The target is a Rieske (2Fe-2S) protein from Bacteroidota, possibly a single domain of it.

Target sequence: MYADNLQNWNLVFNSTAELKKSLIENKTGKRQIQDKWICFLFYNEKLYAFEEMCPHQQKSLLGAQCINGDIVCPFHQYKFNLQTGCGHDLSLQTYPIKKESDRYYIQLF

Starting antibody Fv, numbered sequentially along each chain: VH: EVKLQESGGGLVQPGGSMKLSCVASGFDSDSYIMSWVRQSPEKGLEWVAEIIYVGDESATHYAESVKGKFIISRDDSKSRLYLQMNSLRAEDTGIYYCVLRILEFEPNTYWGQGTSVTVSS VL: DIQLTQSPAFMAASPGEKVTITCSVSSSISSGSLHWYQQKSETSPKPWIYGTDVLESGVPVRFSGSGSGTSYSLTISSMEAEDAATYYCQQSYDNVLTFGGGTKLEIK

This is the structural model for those sequences.
Amino acid sequence: MYADNLQNWNLVFNSTAELKKSLIENKTGKRQIQDKWICFLFYNEKLYAFEEMCPHQQKSLLGAQCINGDIVCPFHQYKFNLQTGCGHDLSLQTYPIKKESDRYYIQLF
Amino acid sequence: EVKLQESGGGLVQPGGSMKLSCVASGFDSDSYIMSWVRQSPEKGLEWVAEIIYVGDESATHYAESVKGKFIISRDDSKSRLYLQMNSLRAEDTGIYYCVLRILEFEPNTYWGQGTSVTVSS
Amino acid sequence: DIQLTQSPAFMAASPGEKVTITCSVSSSISSGSLHWYQQKSETSPKPWIYGTDVLESGVPVRFSGSGSGTSYSLTISSMEAEDAATYYCQQSYDNVLTFGGGTKLEIK
């Protein structure tokens, strides 16, 4: 049990079962963590996290999907690489995820 | 309590048109997917179309089999979903279900009771 | 499109009997994208098992799901009369949602 997170690691899911009940596979959902809205995407057995607002027009990425390795904005088809957040000369802020003992954590700055 | 109620089905001749509607109530979210799924003895369950909403933004997607024939839409009150079906053929016969999936955490899937569409001479 | 093939198409089971229904997928998908529905006569399909192995609310614990890649199954550990229904698998791995053809399960 983590009593303190001095490295900005925050628990987001207590188990893979909880994660599966919280997110639609390959559809972005969101949760507020430390006053930031974070989008989460569960795809191909991995959890990804990134800022909610698309840098193109500051539109929400809620509901976005991974298509051919890219996060695709559902409203204007802008693409960002799922691993790096880079695309179209823009950069989407991504956040590290780690899984320990079937628990999922996110690192915020 | 979430409720979905379809209407607008019936008998239509090949080449004809029909507009289905679905009234949705009992949920409090501006971020969700509404879909039409049809069921027939020949093809079983088949996804037809969806419209995704996030706040004031929307996007539509269609199965290849109905592109250019069907149009999914929602009225301005956000309570009523439509499926305009054009150039109908016998293979479009089936029960059409309205389906709601909420995008926030703990998503649930809700199905209406269905409305029957028969395309026959 | 990703094709789902269910087997068997029809079966009957006695009370207490173990039942296994399979779903074969034409190409590998993630286990979080395979779902099961139960449909009884004259009603709409009901979500039953989500993400291969997570039971929906109200589903009896005698139901379970398993699988990975291209092979998935739904199991009833001890058949009861109320379990007679048609069961469908469904994938959500890509943008084209597809369903299996269904397995009609009857009580003997």

All structures and binding effects described here are inferred by computation, not observed in experiments.

## Design 1: VH I52S/A59L

In CDR-H2, VH Ile52 rests against the target's Gly63, and VH Ala59 against its Phe75. With both changed, predicted binding is reduced relative to the start. The antibody cannot be placed reliably, so the new contacts are unknown. Serine may give up useful nonpolar surface, or leucine may crowd Phe75.

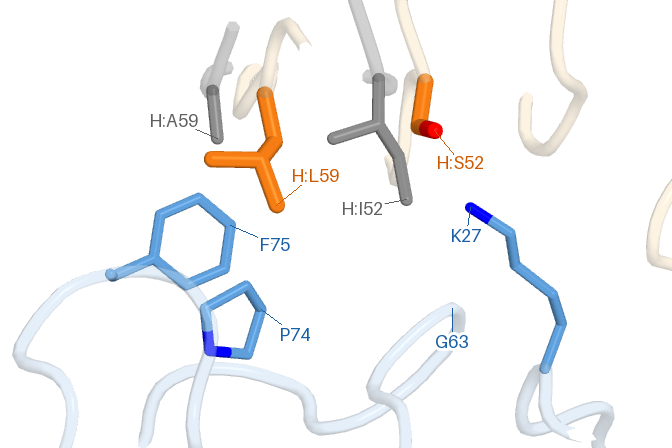
VH I52S/A59L near target Lys27, Gly63, Pro74 and Phe75, with old side chains gray, new ones orange and target residues blue. In every panel, a dashed line is a polar contact in that particular model; the discussion ignores those that don't recur across predictions.

## Design 2: VH I52P/E106D, VL G32S

Proline replaces VH Ile52, the partner of target Gly63. VH Glu106 in CDR-H3 only grazes target Lys21 and Ser22, while VL Gly32 in CDR-L1 brushes target Lys20, Glu25 and Glu45. The design ranks worse than the start, and its position is uncertain. Adding proline and removing glycine both restrict the backbone, so either could distort a loop.

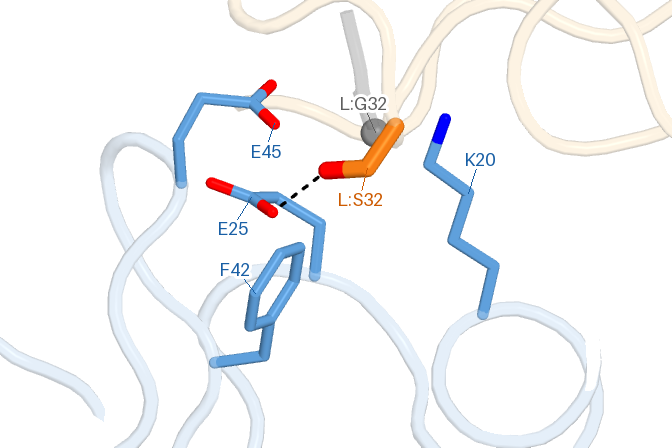
VL G32S beside target Lys20, Glu25, Phe42 and Glu45.

## Design 3: VH V54F

VH Val54 in CDR-H2 sits against a hydrophobic pair on the target, Leu62 and Phe75. Computed binding goes down with phenylalanine, and no dependable arrangement emerges. The ring is still nonpolar, but probably too bulky for this spot.

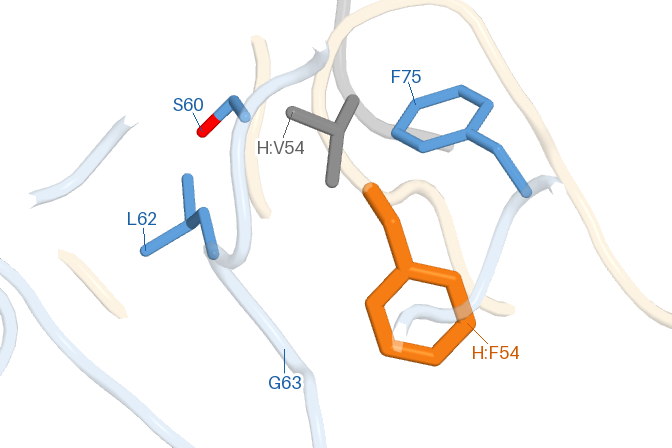
VH V54F with target Ser60, Leu62, Gly63 and Phe75.

## Design 4: VH V54H/S58M

Histidine takes over from VH Val54 at target Leu62 and Phe75, and methionine replaces VH Ser58, which just reaches Phe75. The pair comes out behind the start in the prediction, with the binding geometry unresolved. A larger, more polar ring may suit this patch poorly, though methionine could also be responsible.

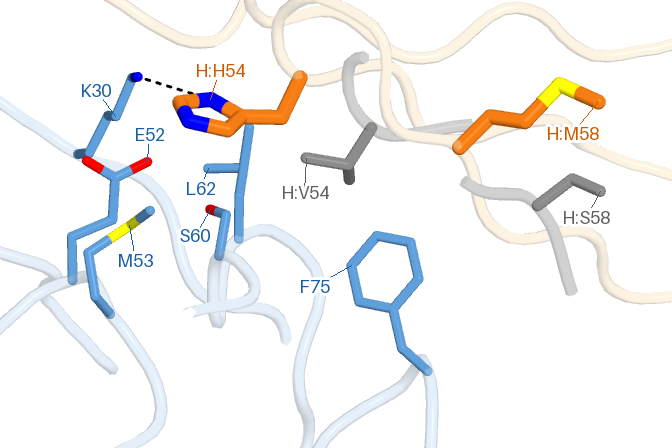
VH V54H/S58M near target Ser60, Leu62 and Phe75.

## Design 5: VH S58G/L103V, VL D53L

VH Ser58 skims target Phe75, VH Leu103 in CDR-H3 leans on target Leu62, and VL Asp53 in CDR-L2 forms a salt bridge with target Lys20. Together the changes are predicted to destabilize the complex. The model is too uncertain to show contacts, but leucine cannot pair with a charge, and valine may fall short of Leu62.

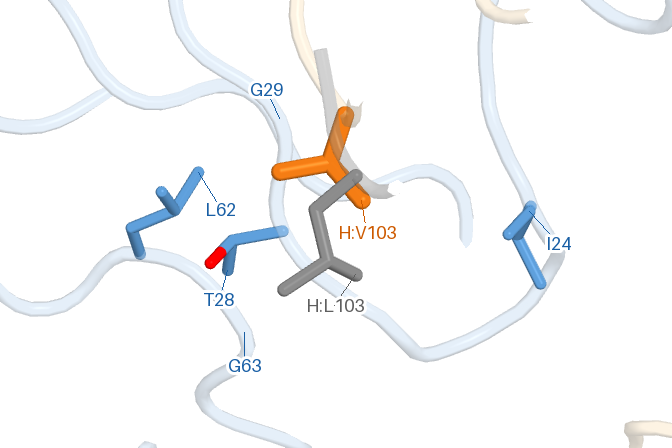
VH L103V near target Ile24, Thr28, Gly29, Leu62 and Gly63.

## Design 6: VL Y50I

VL Tyr50, a framework residue just before CDR-L2, lies against target Lys20 and hydrogen-bonds to the backbone of target Leu23. Predicted binding is greatly improved, and this design becomes the running best.

Ile50 gives up that hydrogen bond and contacts target Lys21. Lysine has a long nonpolar stem, and a compact hydrophobic side chain probably fits against this target helix more easily than a ring does.

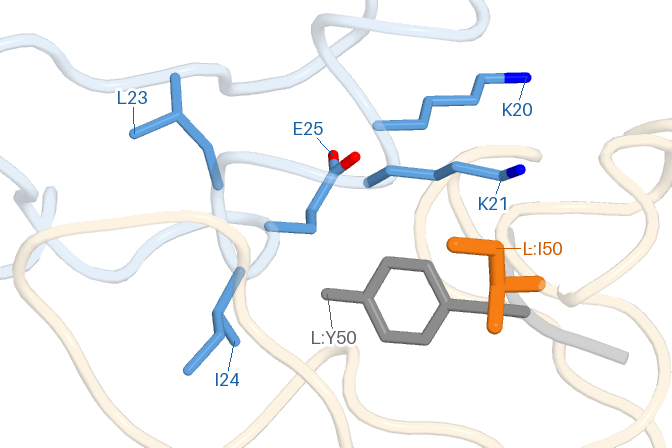
VL Y50I with target Lys20, Lys21, Leu23, Ile24 and Glu25.

## Design 7: VH F105Y, VL D53V

In the running best, VH Phe105 of CDR-H3 makes only glancing contact with target Ser22, and VL Asp53 pairs with target Lys20. The design ranks far worse and has no reliable placement. As in Design 5, the salt bridge is no longer possible, which is a plausible cause, although tyrosine's added hydroxyl may also matter.

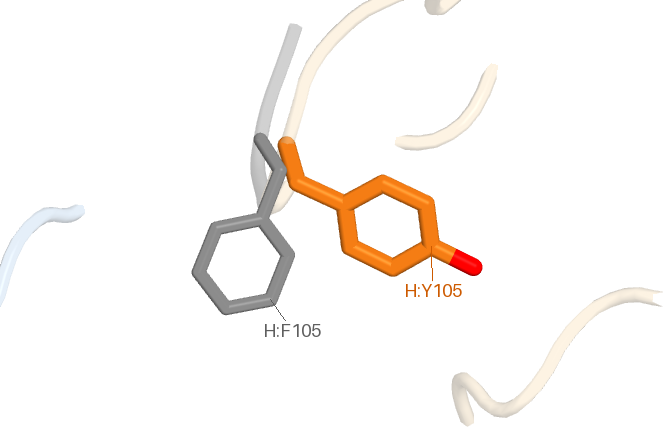
VH F105Y, with no target residue close enough to be drawn.

## Design 8: VH V54I, VL I50A

VH Val54 touches target Leu62 and Phe75, and VL Ile50 touches target Lys21. This combination comes out behind the running best in the prediction.

Ile54 keeps both partners and adds target Ser60, whereas Ala50 hardly reaches Lys20. VH Asn108 gains a hydrogen bond to the backbone of target Ser22, but VH Pro107 loses Ser22 and VH Ile52 loses target Gly63. Alanine may be too small, or the extra bulk at VH 54 may shift CDR-H2.

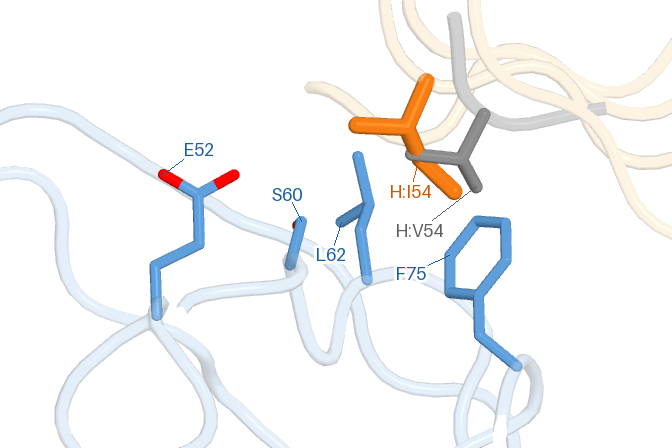
VH V54I near target Glu52, Ser60, Leu62 and Phe75.

## Design 9: VH R101Y

VH Arg101 in CDR-H3 lies against target Ile24. With tyrosine, predicted binding is essentially unchanged, and the change is not kept.

The ring also covers Ile24, suggesting that this contact needs nonpolar surface more than charge. Elsewhere, VH Ile52 leaves target Gly63, and VL Asn95 loses its hydrogen bond to target Gln65.

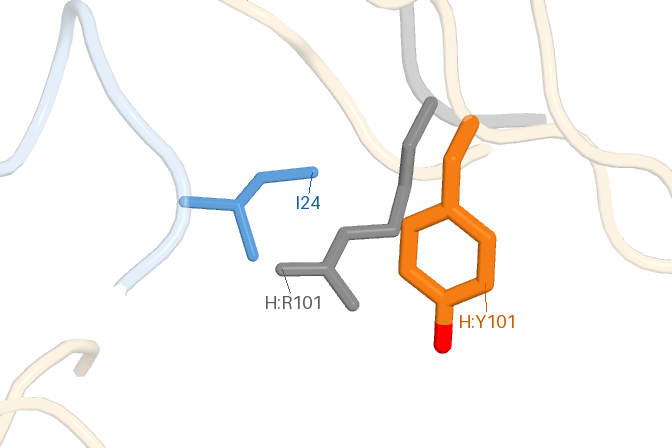
VH R101Y beside target Ile24.

## Design 10: VH S58P, VL S30A/G32Y

VH Ser58 sits at the edge of target Phe75. In CDR-L1, VL Ser30 hydrogen-bonds to target Glu25, and VL Gly32 lightly touches Lys20, Glu25 and Glu45. Computed binding goes down sharply, leaving the complex poorly defined. Alanine removes a hydrogen-bond donor, tyrosine adds bulk, and proline constrains CDR-H2; any of these could contribute.

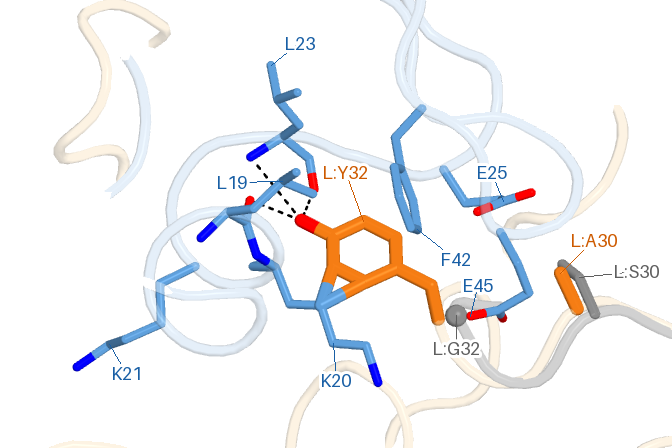
VL S30A/G32Y near target Lys20, Glu25, Phe42 and Glu45.

## Design 11: VL G51H

VL Gly51 in CDR-L2 makes a backbone hydrogen bond with target Lys20. Histidine here is predicted to destabilize the complex severely, and the antibody finds no convincing position. Such a close backbone approach probably leaves little room for a side chain.

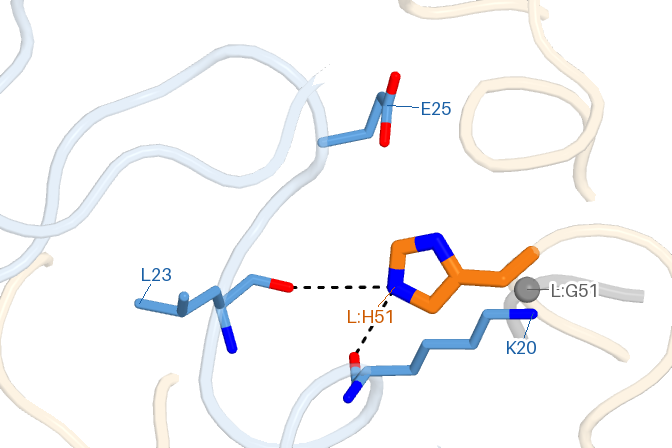
VL G51H with target Lys20, Leu23 and Glu25.

## Design 12: VL S30V/I50T/G51T

VL Ser30 hydrogen-bonds to target Glu25, VL Ile50 rests on target Lys21, and the backbone of VL Gly51 bonds to target Lys20. The design ranks far worse, with contacts that cannot be trusted. Given Design 11, losing the glycine may be enough, but valine also lacks serine's hydroxyl, and threonine is more polar than isoleucine.

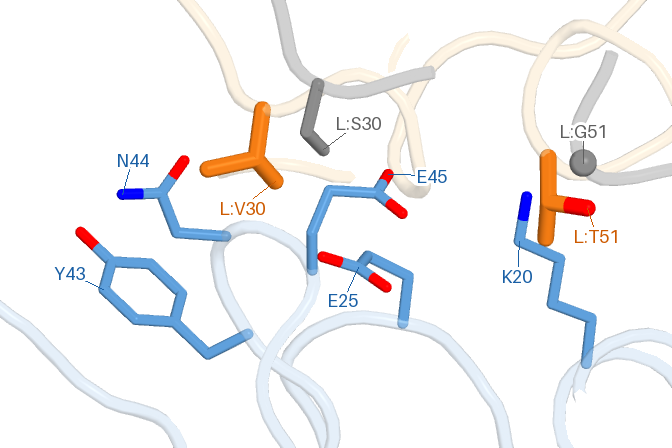
VL S30V/G51T near target Lys20, Glu25, Tyr43, Asn44 and Glu45.

## Design 13: VH R101V, VL L55Y

VH Arg101 covers target Ile24, while VL Leu55 in CDR-L2 hydrogen-bonds through its backbone to target Lys21. Predicted binding is greatly reduced, and the arrangement is again uncertain. Valine may lack the reach of arginine and tyrosine, or the new ring at VL 55 may disturb CDR-L2.

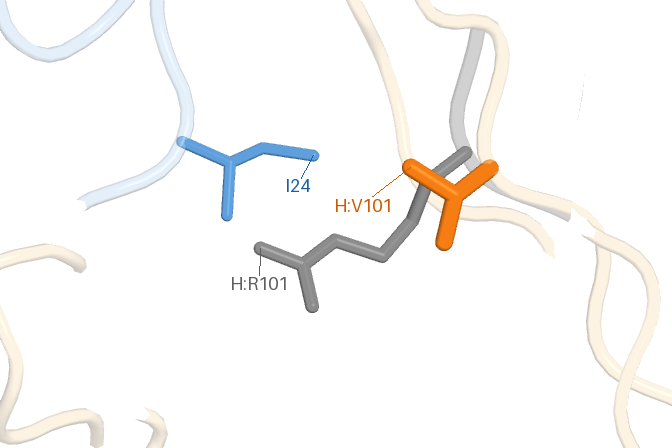
VH R101V beside target Ile24.

## Design 14: VL E56D/S92F

VL Glu56 in CDR-L2 has no consistent target partner, and VL Ser92 in CDR-L3 only grazes target Glu25. The pair comes out ahead in the prediction and joins Y50I in the running best.

Asp56 now brushes target Lys21, and Phe92 skims target Glu25, Asn26 and Gln65, while VL Ile50 and Leu55 lose their contacts with Lys21. These contacts do not explain the gain.

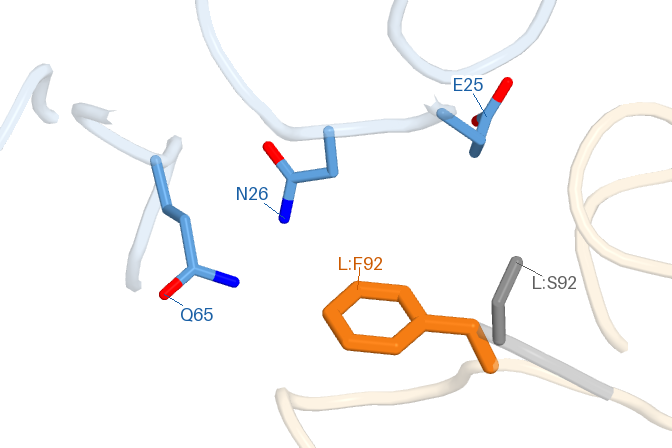
VL S92F near target Glu25, Asn26 and Gln65.

## Design 15: VH R101Y/E106G, VL S30N

VH Arg101 contacts target Ile24, VH Glu106 now has no stable partner, and VL Ser30 hydrogen-bonds to target Glu25. Computed binding goes up, and all three changes are carried forward.

Tyr101 retains Ile24, and Gly106 lightly touches target Lys21 and Ser22. Asn30 keeps the hydrogen bond while also nestling against Glu25 and target Asn44. Since R101Y alone made little difference, the gain may come from a more flexible CDR-H3, from asparagine's wider contact, or from the combination.

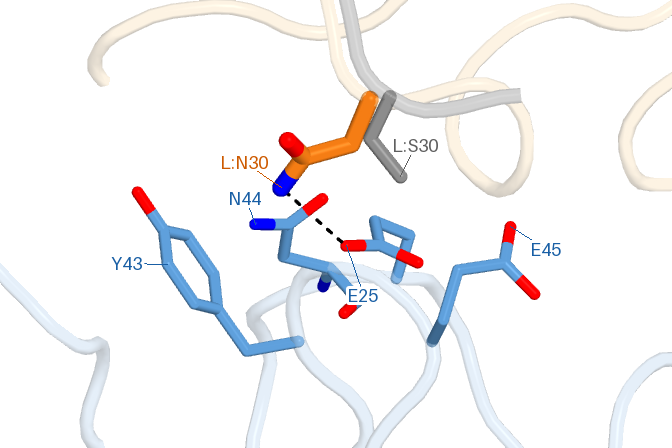
VL S30N with target Glu25, Tyr43, Asn44 and Glu45.

## Design 16: VH F105L, VL F92S

In the current running best, VH Phe105 sits among target Phe13, Ser22, Lys30 and Arg31, and VL Phe92, which here reverts to serine, lies against target Lys27 and Gln65. Predicted binding is improved, giving a new running best.

Leu105 contacts target Phe13, Leu23, Gly29, Lys30, Arg31 and Phe40, and forms a backbone-to-backbone hydrogen bond with Lys30. VH Gly106 and Asn108 gain hydrogen bonds to the backbone of target Ser22. Ser92 makes only faint contact, and VL Ser33 trades packing against target Glu25 for a backbone hydrogen bond. Leucine may let CDR-H3 seat more closely, although its effect cannot be separated from the reversion.

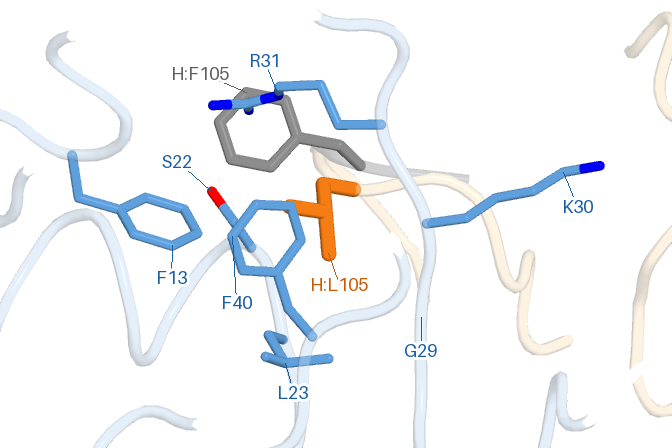
VH F105L among target Phe13, Leu23, Lys30, Arg31 and Phe40.

## Design 17: VH S31T

VH Ser31 in CDR-H1 makes marginal contact with target Lys30 and Leu62. Threonine ranks worse and is dropped.

Thr31 presses against Leu62, but VL Ser33 loses its hydrogen bonds to target Glu25. The added methyl group may nudge the whole antibody, gaining a local contact at the expense of polar ones on the other chain.

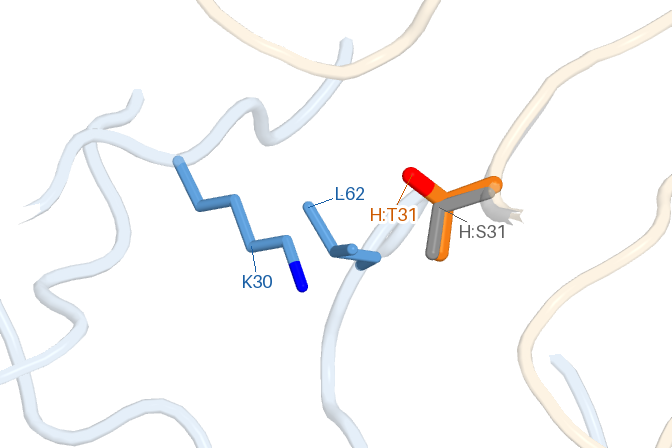
VH S31T near target Lys30 and Leu62.

## The overall best

Design 16 is the overall best. It carries VH R101Y/F105L/E106G and VL S30N/Y50I/E56D, ranks far better than the start, and has a confidently predicted interface.

Final sequence: VH: EVKLQESGGGLVQPGGSMKLSCVASGFDSDSYIMSWVRQSPEKGLEWVAEIIYVGDESATHYAESVKGKFIISRDDSKSRLYLQMNSLRAEDTGIYYCVLYILELGPNTYWGQGTSVTVSS VL: DIQLTQSPAFMAASPGEKVTITCSVSSSINSGSLHWYQQKSETSPKPWIIGTDVLDSGVPVRFSGSGSGTSYSLTISSMEAEDAATYYCQQSYDNVLTFGGGTKLEIK

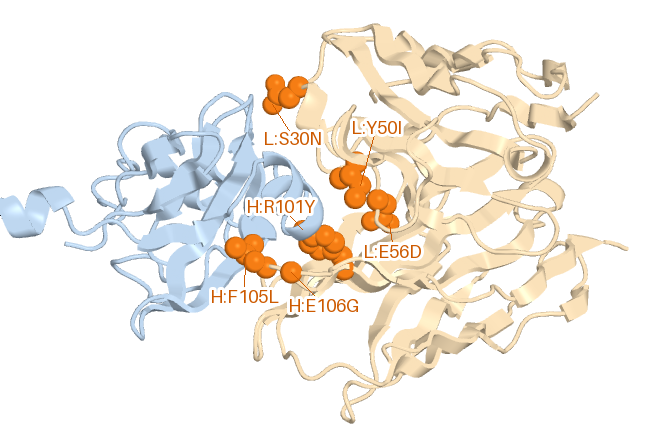
The final complex, with the target pale blue, the binder pale orange, and side chains that differ from the start as orange spheres.

## What this target wants

Along the target helix bearing Lys20 and Lys21, the predictions favor a compact hydrophobic side chain at VL 50, where isoleucine gives the clearest single gain. They also favor glycine at VL 51. VL Val54 adds nonpolar contact and VL Asp53 pairs with Lys20; both designs lacking that aspartate rank worse, though each has other changes.

In CDR-H3, the favored combination is a long side chain at VH 101 over target Ile24, leucine at VH 103 against target Leu62, leucine at VH 105 beside target Phe13, Leu23 and Phe40, and glycine at VH 106. This loop also hydrogen-bonds to the target backbone at Ser22 and Lys30.

Target Glu25 and Glu45 are best met by small hydrogen-bond donors, supplied by VL Asn30, Ser31 and Ser33, while VL Tyr93 engages target Tyr43. Around target Leu62 and Phe75, the predictions favor the modest nonpolar side chains of VH Ile52, Val54 and Ala59, with VH Glu57 pairing with target Lys59.

The predictions argue against rings at VH 54, a bulky residue at VL 51, and threonine at VH 31. Less certainly, they disfavor proline in CDR-H2, replacing VL Gly32, and nonpolar residues at VL 30 or 53.